# Mutation trials on a minibinder against SsrA-binding protein

The target was SsrA-binding protein from Maricaulis maris.

Target sequence: MSKPKSETAPVAVNRRARFDYEIEETFEAGLMLMGSEVKSLREGRANIAESYVSAEREGLWLINADIPPYGPANRFNHEPKRHRKLLLKAKEIARLTGASTQQGRTIVALRLYFNGRGLAKLQIGLATGKKTVDKRQTIKDREWNKQKSRLMKNYG

Starting binder sequence: DEIYADPDYQFRSFVRAVEKLGLDPEDARRQMEEYISYAADDLSEEQREYLRRKFEEYFRERQ

Here is the predicted structure of the unmutated complex.
Amino acid sequence: MSKPKSETAPVAVNRRARFDYEIEETFEAGLMLMGSEVKSLREGRANIAESYVSAEREGLWLINADIPPYGPANRFNHEPKRHRKLLLKAKEIARLTGASTQQGRTIVALRLYFNGRGLAKLQIGLATGKKTVDKRQTIKDREWNKQKSRLMKNYG
Amino acid sequence: DEIYADPDYQFRSFVRAVEKLGLDPEDARRQMEEYISYAADDLSEEQREYLRRKFEEYFRERQ
Repeated sequence: MSKPKSETAPVAVNRRARFDYEIEETFEAGLMLMGSEVKSLREGRANIAESYVSAEREGLWLINADIPPYGPANRFNHEPKRHRKLLLKAKEIARLTGASTQQGRTIVALRLYFNGRGLAKLQIGLATGKKTVDKRQTIKDREWNKQKSRLMKNYG
Repeated sequence: DEIYADPDYQFRSFVRAVEKLGLDPEDARRQMEEYISYAADDLSEEQREYLRRKFEEYFRERQ
């Protein structure tokens, strides 16, 4: 497998993703991050192993990725597992949103890294489960539905 | 699909995300050019300039 085009070593890698899923196609996304999150990523601290990507009407969101607090940021810190909006080109959003409604397909987070311009990027993949439905996927769906319900209540 | 080529949609989407995520103006401003770079594939030069003006107005109002 050829290495993704990365300018530096990845901050986080979802090692189980390629084991649990057949990856059909990959995309590079930007992320909307707080300054404290960027600083934690610069320290090499993130966990995307339990994360997933949700396709919504307004775009794609990274859910359940853990970026630990940056100690010096104090009260300006972020919630470690807050939702994060992904930045993608319109054609990519359309493709991923359309594909994600297909049976057995999902969008997984593969690698989190900084590119040559110093911008945080997330490699995501359009994926199909390899054999047996993972019970952890059911739990993640439950947690997302719970949080999505709260978001809809707040904004209608 | 055509909504992504609408600069007003792009502006509202960015602002909605900034407010929903609780990003302060410094964080949001730092990421504005990256956001525009993803939107630009579907926007003309005139539309990109319009979008920049909308962002500048937004940030000015938030100080």

All structures and binding effects described here were predicted by computation, not measured in a laboratory.

## 1. K20E

Predicted binding after K20E was far weaker than that of the starting design. Binder K20 had rested against target W61, but with glutamate there the binder could not be placed reliably. The acidic target residues E56 and E58 lay near W61, so the charge reversal may have caused repulsion. The starting sequence remained the working design.

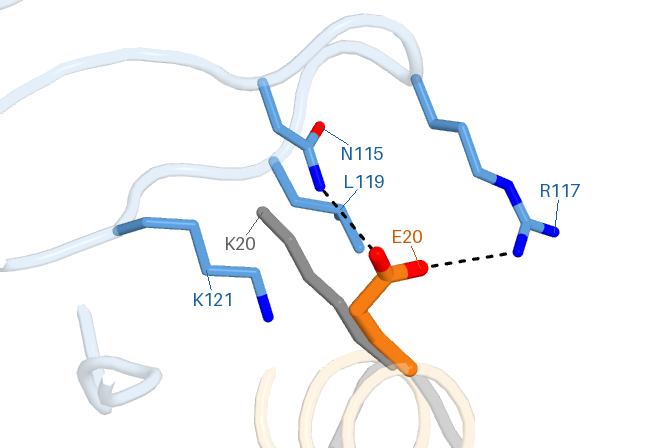
K20E, with the old binder laid onto the new pose, the old side chain in gray, the new one in orange, and target N115, R117, L119 and K121 in blue. In every panel, a dashed line is a polar contact in that particular model; some don't hold up in repeat predictions, and the text doesn't count them.

## 2. Y38H

Introducing Y38H was predicted to weaken binding greatly. Binder Y38 had lain against target G30, L87 and L88, hydrogen-bonding to K121 and the G30 backbone. The variant gave no trustworthy model of the complex. Histidine, smaller and more polar, probably could neither cover the leucines well nor reach those bonding partners. Y38 was kept.

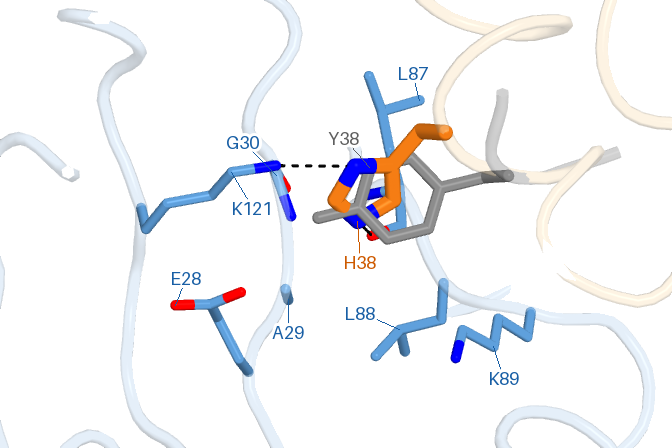
Y38H beside target G30, L87, L88 and K121.

## 3. L21M

Modelled binding by the L21M variant far surpassed that of the working design. Binder L21 had touched target W61 and R82, whereas methionine kept W61 and reached M32, R84 and K85. Its longer, unbranched side chain apparently fitted among these residues better than leucine did. Although binder Q31 lost its packing against target L33, this variant became the working design.

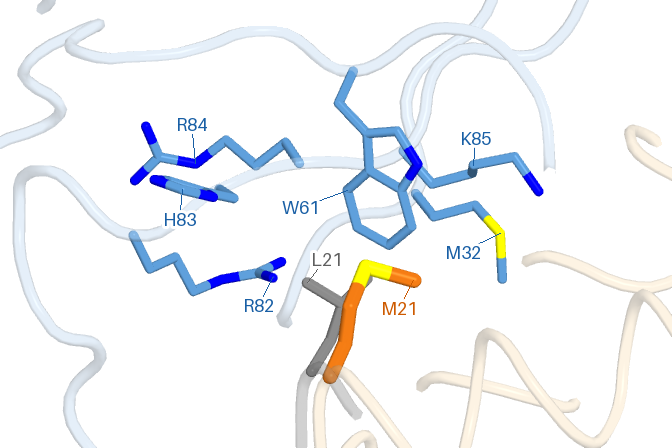
L21M among target M32, W61, R82, R84 and K85.

## 4. R30A, Q31V and Y38F

Swapped into the working design, R30A, Q31V and Y38F together impaired predicted binding. Binder A30 lost the arginine's hydrogen bond to the target L33 backbone, while V31 still touched target M32. Binder F38 kept the ring's contacts with target G30, L87 and L88 but, lacking a hydroxyl, lost the hydrogen bonds to G30 and K121. The missing polar contacts were a plausible cause, though no single mutation could be blamed. The set was dropped.

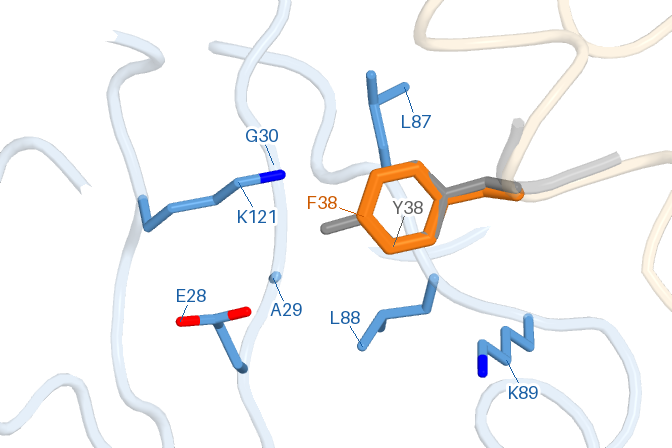
Y38F beside target G30, L87, L88 and K121.

## 5. Y38V

Engineered into the working design, Y38V probably loosened modelled binding. Valine still met target L87 and L88 but gave up the tyrosine's contacts with G30 and K121. Preserving a nonpolar surface against the leucines might explain why the harm was less clear than with histidine. The working design was unchanged.

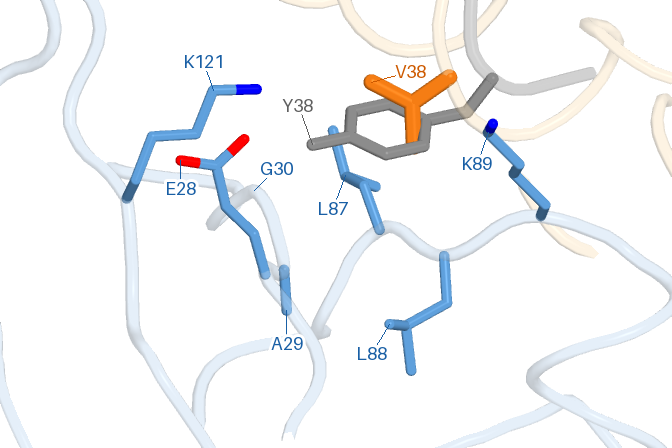
Y38V beside target G30, L87, L88 and K121.

## 6. M21L, D27E and E34D

The variant carrying M21L, D27E and E34D lost predicted affinity. Binder L21 touched target M32 and M34, giving up W61, R84 and K85. Binder E27 lay against target G35 without the aspartate's hydrogen bond to that backbone. Binder D34 kept the salt bridge to target K121 but shifted from L87 to L119. Trial 3 suggested that losing methionine contributed, while the effects of the acidic swaps could not be separated. None was retained.

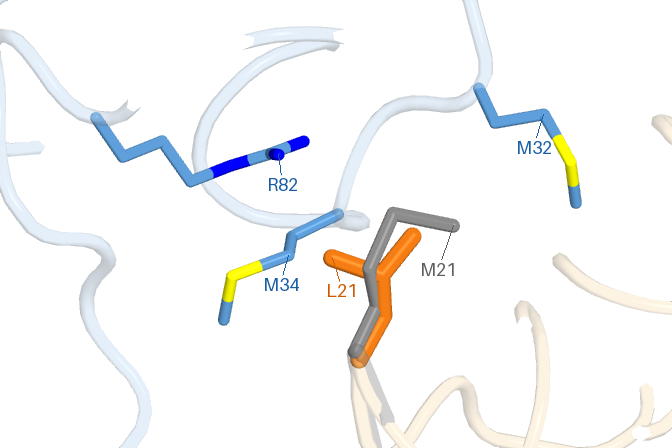
M21L near target M32, M34 and R82, with the old binder laid onto the new pose.

## 7. A5S, K20R and Y35F

Computed binding after A5S, K20R and Y35F was stronger. In the working design, binder K20 had formed a salt bridge with target E58. Arginine instead paired with target E56, lay against W61 and hydrogen-bonded to H83, a combination suited to its flat, charged guanidinium group. Binder S5 only grazed target A90, and F35 met target L87 as the tyrosine had. R20 seemed the likeliest contributor, but it was not tested alone. All three mutations were carried forward.

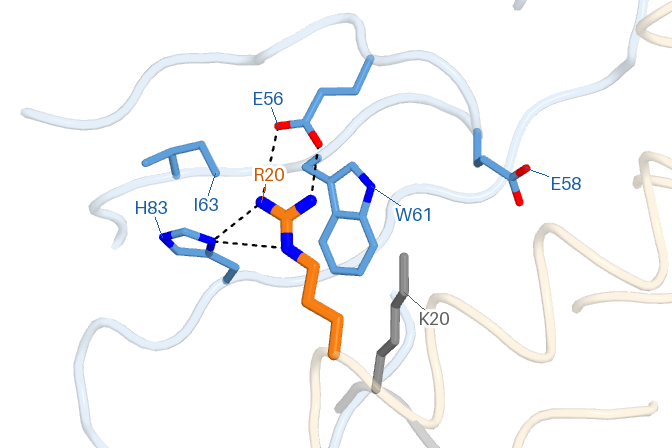
K20R near target E56, E58, W61 and H83.

## 8. R16H

Introducing R16H was predicted to improve binding slightly. Binder R16 had only brushed target E58 in the working design, whereas histidine settled against both E58 and W61. The compact ring may have sat more snugly beside the tryptophan. H16 joined the working design.

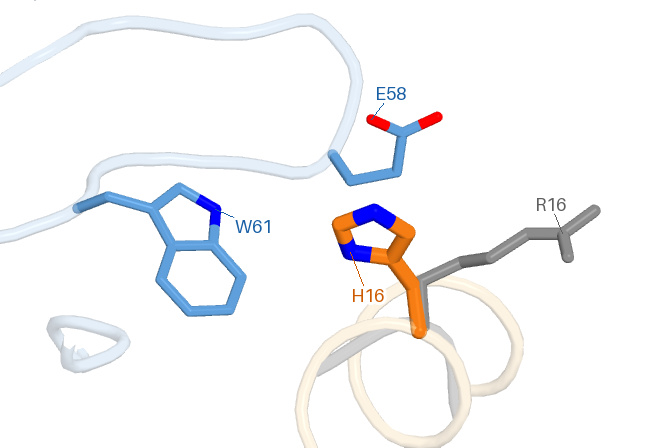
R16H beside target E58 and W61.

## 9. M21Q

Predicted binding by the M21Q variant resembled that of the working design. Glutamine kept the methionine's contacts with target W61 and K85, lost those with M32 and R84, and hydrogen-bonded to R82 and the K85 backbone. Being uncharged and similar in length, it may have made up for lost packing with polar contacts. M21 was kept.

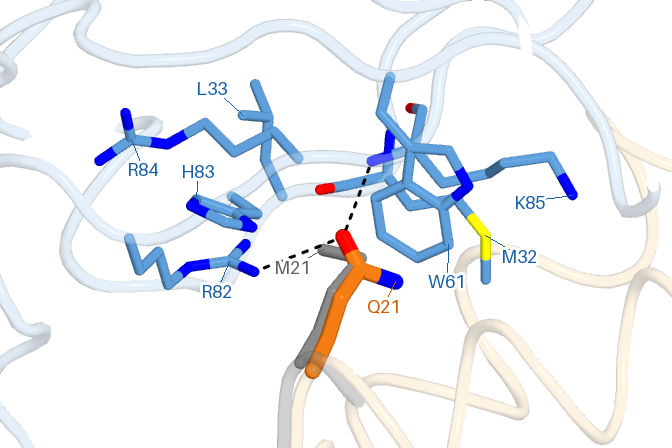
M21Q among target M32, W61, R82 and K85.

## 10. S13A and Q31N

Swapped into the working design, S13A and Q31N boosted modelled binding slightly. Binder N31 still touched target M32 and added a hydrogen bond to the L33 backbone, perhaps because the shorter side chain positioned its amide better. Binder position 13 lost its backbone hydrogen bond to target K85, and the alanine only skimmed E58 and K85. Elsewhere, binder Y9 gained a hydrogen bond to the target E58 backbone. Neither mutation could be credited alone, and both were carried forward.

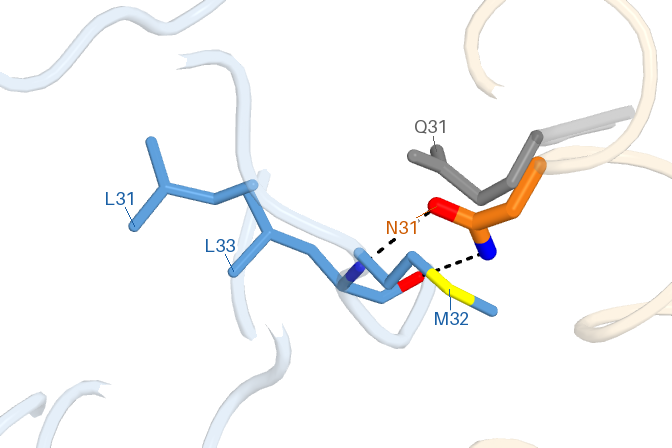
Q31N beside target L31, M32 and L33.

## 11. H16R

Engineered into the working design, the H16R reversion roughly preserved predicted binding. Arginine formed a salt bridge with target E58 but lost the histidine's contact with W61, and binder Y9 lost its hydrogen bonds to the target R57 and E58 backbones. Gains and losses may have balanced. Together with trial 8, this suggested at most a small preference for histidine, which stayed.

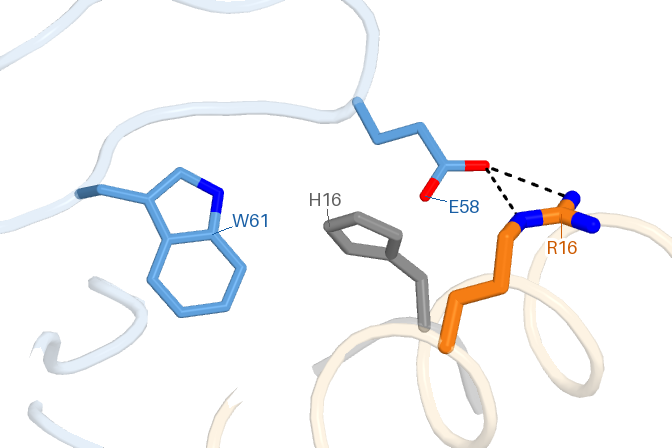
H16R beside target E58 and W61.

## 12. E61R

The E61R variant of the binder kept about the same predicted affinity. Neither side chain at this position in the binder's third helix made lasting contact with the target, which probably explained why reversing the charge mattered so little. The mutation was not adopted.

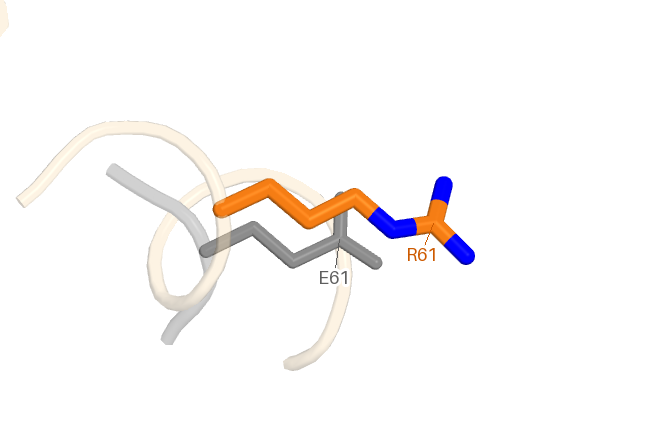
E61R, with no target residue close enough to be drawn.

## 13. Y4W

Computed binding after Y4W was weaker. Binder Y4, in the N-terminal loop, had rested on target A90, I93 and A94. Tryptophan kept these contacts and extended to the target's R57, E58 and G59 loop, while binder Y9 lost its packing against target E58 and its hydrogen bonds to the E58 and G59 backbones. The larger ring may have crowded out a useful neighbor. Y4 was kept.

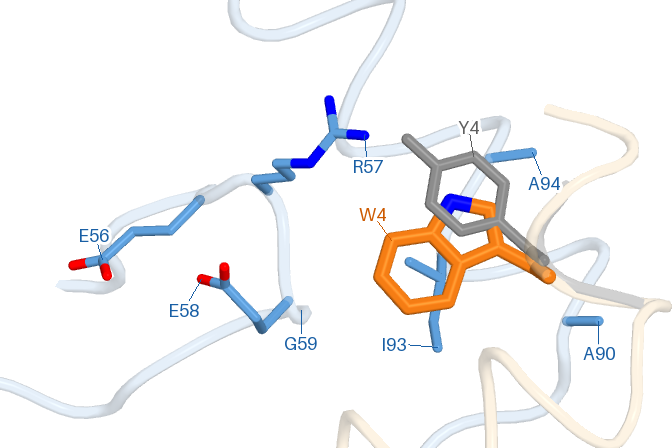
Y4W near target R57, E58, G59, A90, I93 and A94.

## 14. S5I and M21W

Introducing S5I and M21W was predicted to weaken binding greatly. Binder I5, like the serine, hardly reached target A90. Binder W21 touched target W61, R82 and H83 and hydrogen-bonded to the H83 backbone, but lost M32, R84 and K85. Binder A17 also came away from target W61, and binder H16 from target E58. Excess bulk at position 21 was the likelier cause, although it was not isolated. Both mutations were dropped.

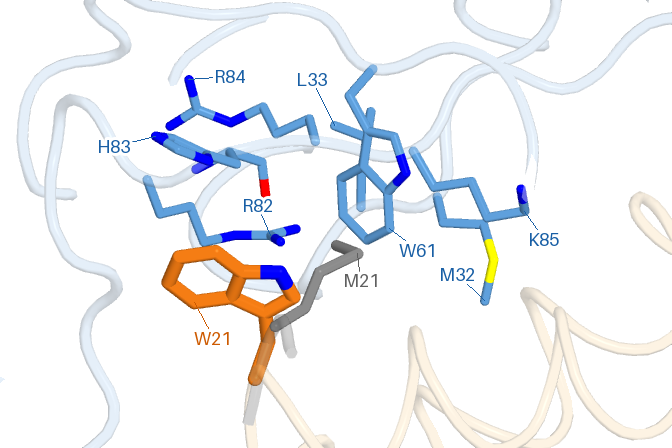
M21W among target M32, W61, R82, H83 and K85.

## 15. M21K and E34T

Modelled binding by the variant with M21K and E34T trailed far behind that of the working design. Binder K21 kept target W61, formed a salt bridge with E56 and hydrogen-bonded to H83, but left M32, R82, R84 and K85. Binder T34 still touched target L87 but lost the salt bridge to K121. Lysine may have been repelled by the basic residues around the methionine's site, though the lost bridge could also have mattered. Neither mutation was kept.

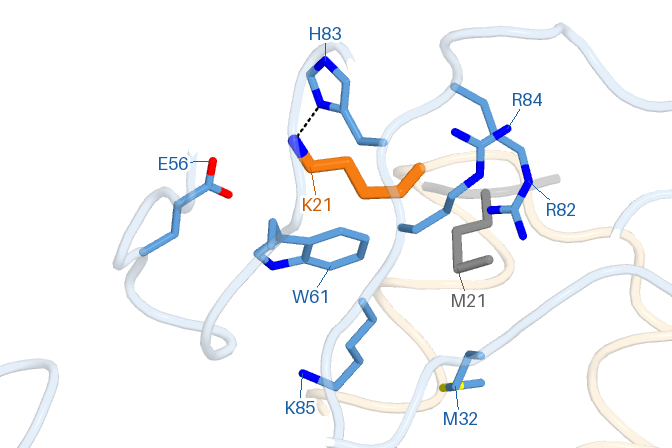
M21K among target M32, E56, W61, H83 and K85.

## Final design

The best design was the one reached in trial 10, carrying A5S, S13A, R16H, K20R, L21M, Q31N and Y35F. Its interface was modelled with confidence, and its predicted binding was far stronger than that of the starting design.

Final binder sequence: DEIYSDPDYQFRAFVHAVERMGLDPEDARRNMEEFISYAADDLSEEQREYLRRKFEEYFRERQ

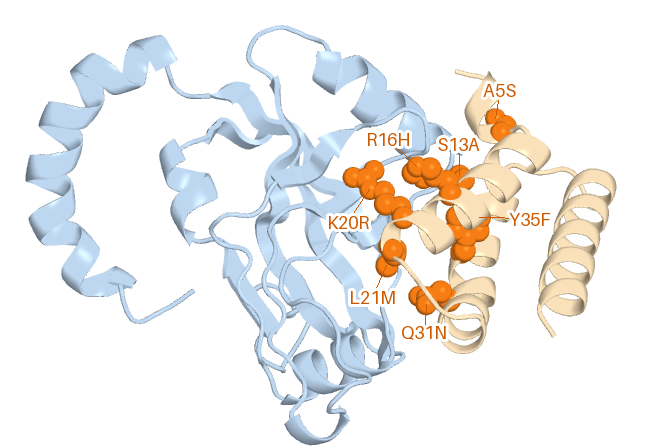
The whole final complex, with the target in pale blue, the binder in pale orange and the side chains that differ from the start as orange spheres.

## What the predictions favored

The clearest gains involved the binder's first helix, facing the surface around target W61. At binder position 21, the predictions favored a flexible, uncharged side chain long enough to reach target K85. Methionine and glutamine both served, leucine fared worse, and variants containing tryptophan or lysine fared far worse. Position 20 suited a positive charge near target E56 and E58, with arginine in the best design and glutamate strongly disfavored. Position 16 accepted histidine or arginine.

On the binder's second helix, the predictions favored tyrosine at 38, which covered target L87 and L88 while hydrogen-bonding to G30 and K121. The best design also bonded to the target backbone through binder D27 and N31, and paired binder E34 and D41 with target K121 and K89, although these contributions were not tested individually.

The changes to avoid were those that removed the tyrosine at binder position 38, made position 20 acidic, or enlarged the side chain at position 4 or 21 to tryptophan, whose new contacts came at the expense of neighboring ones.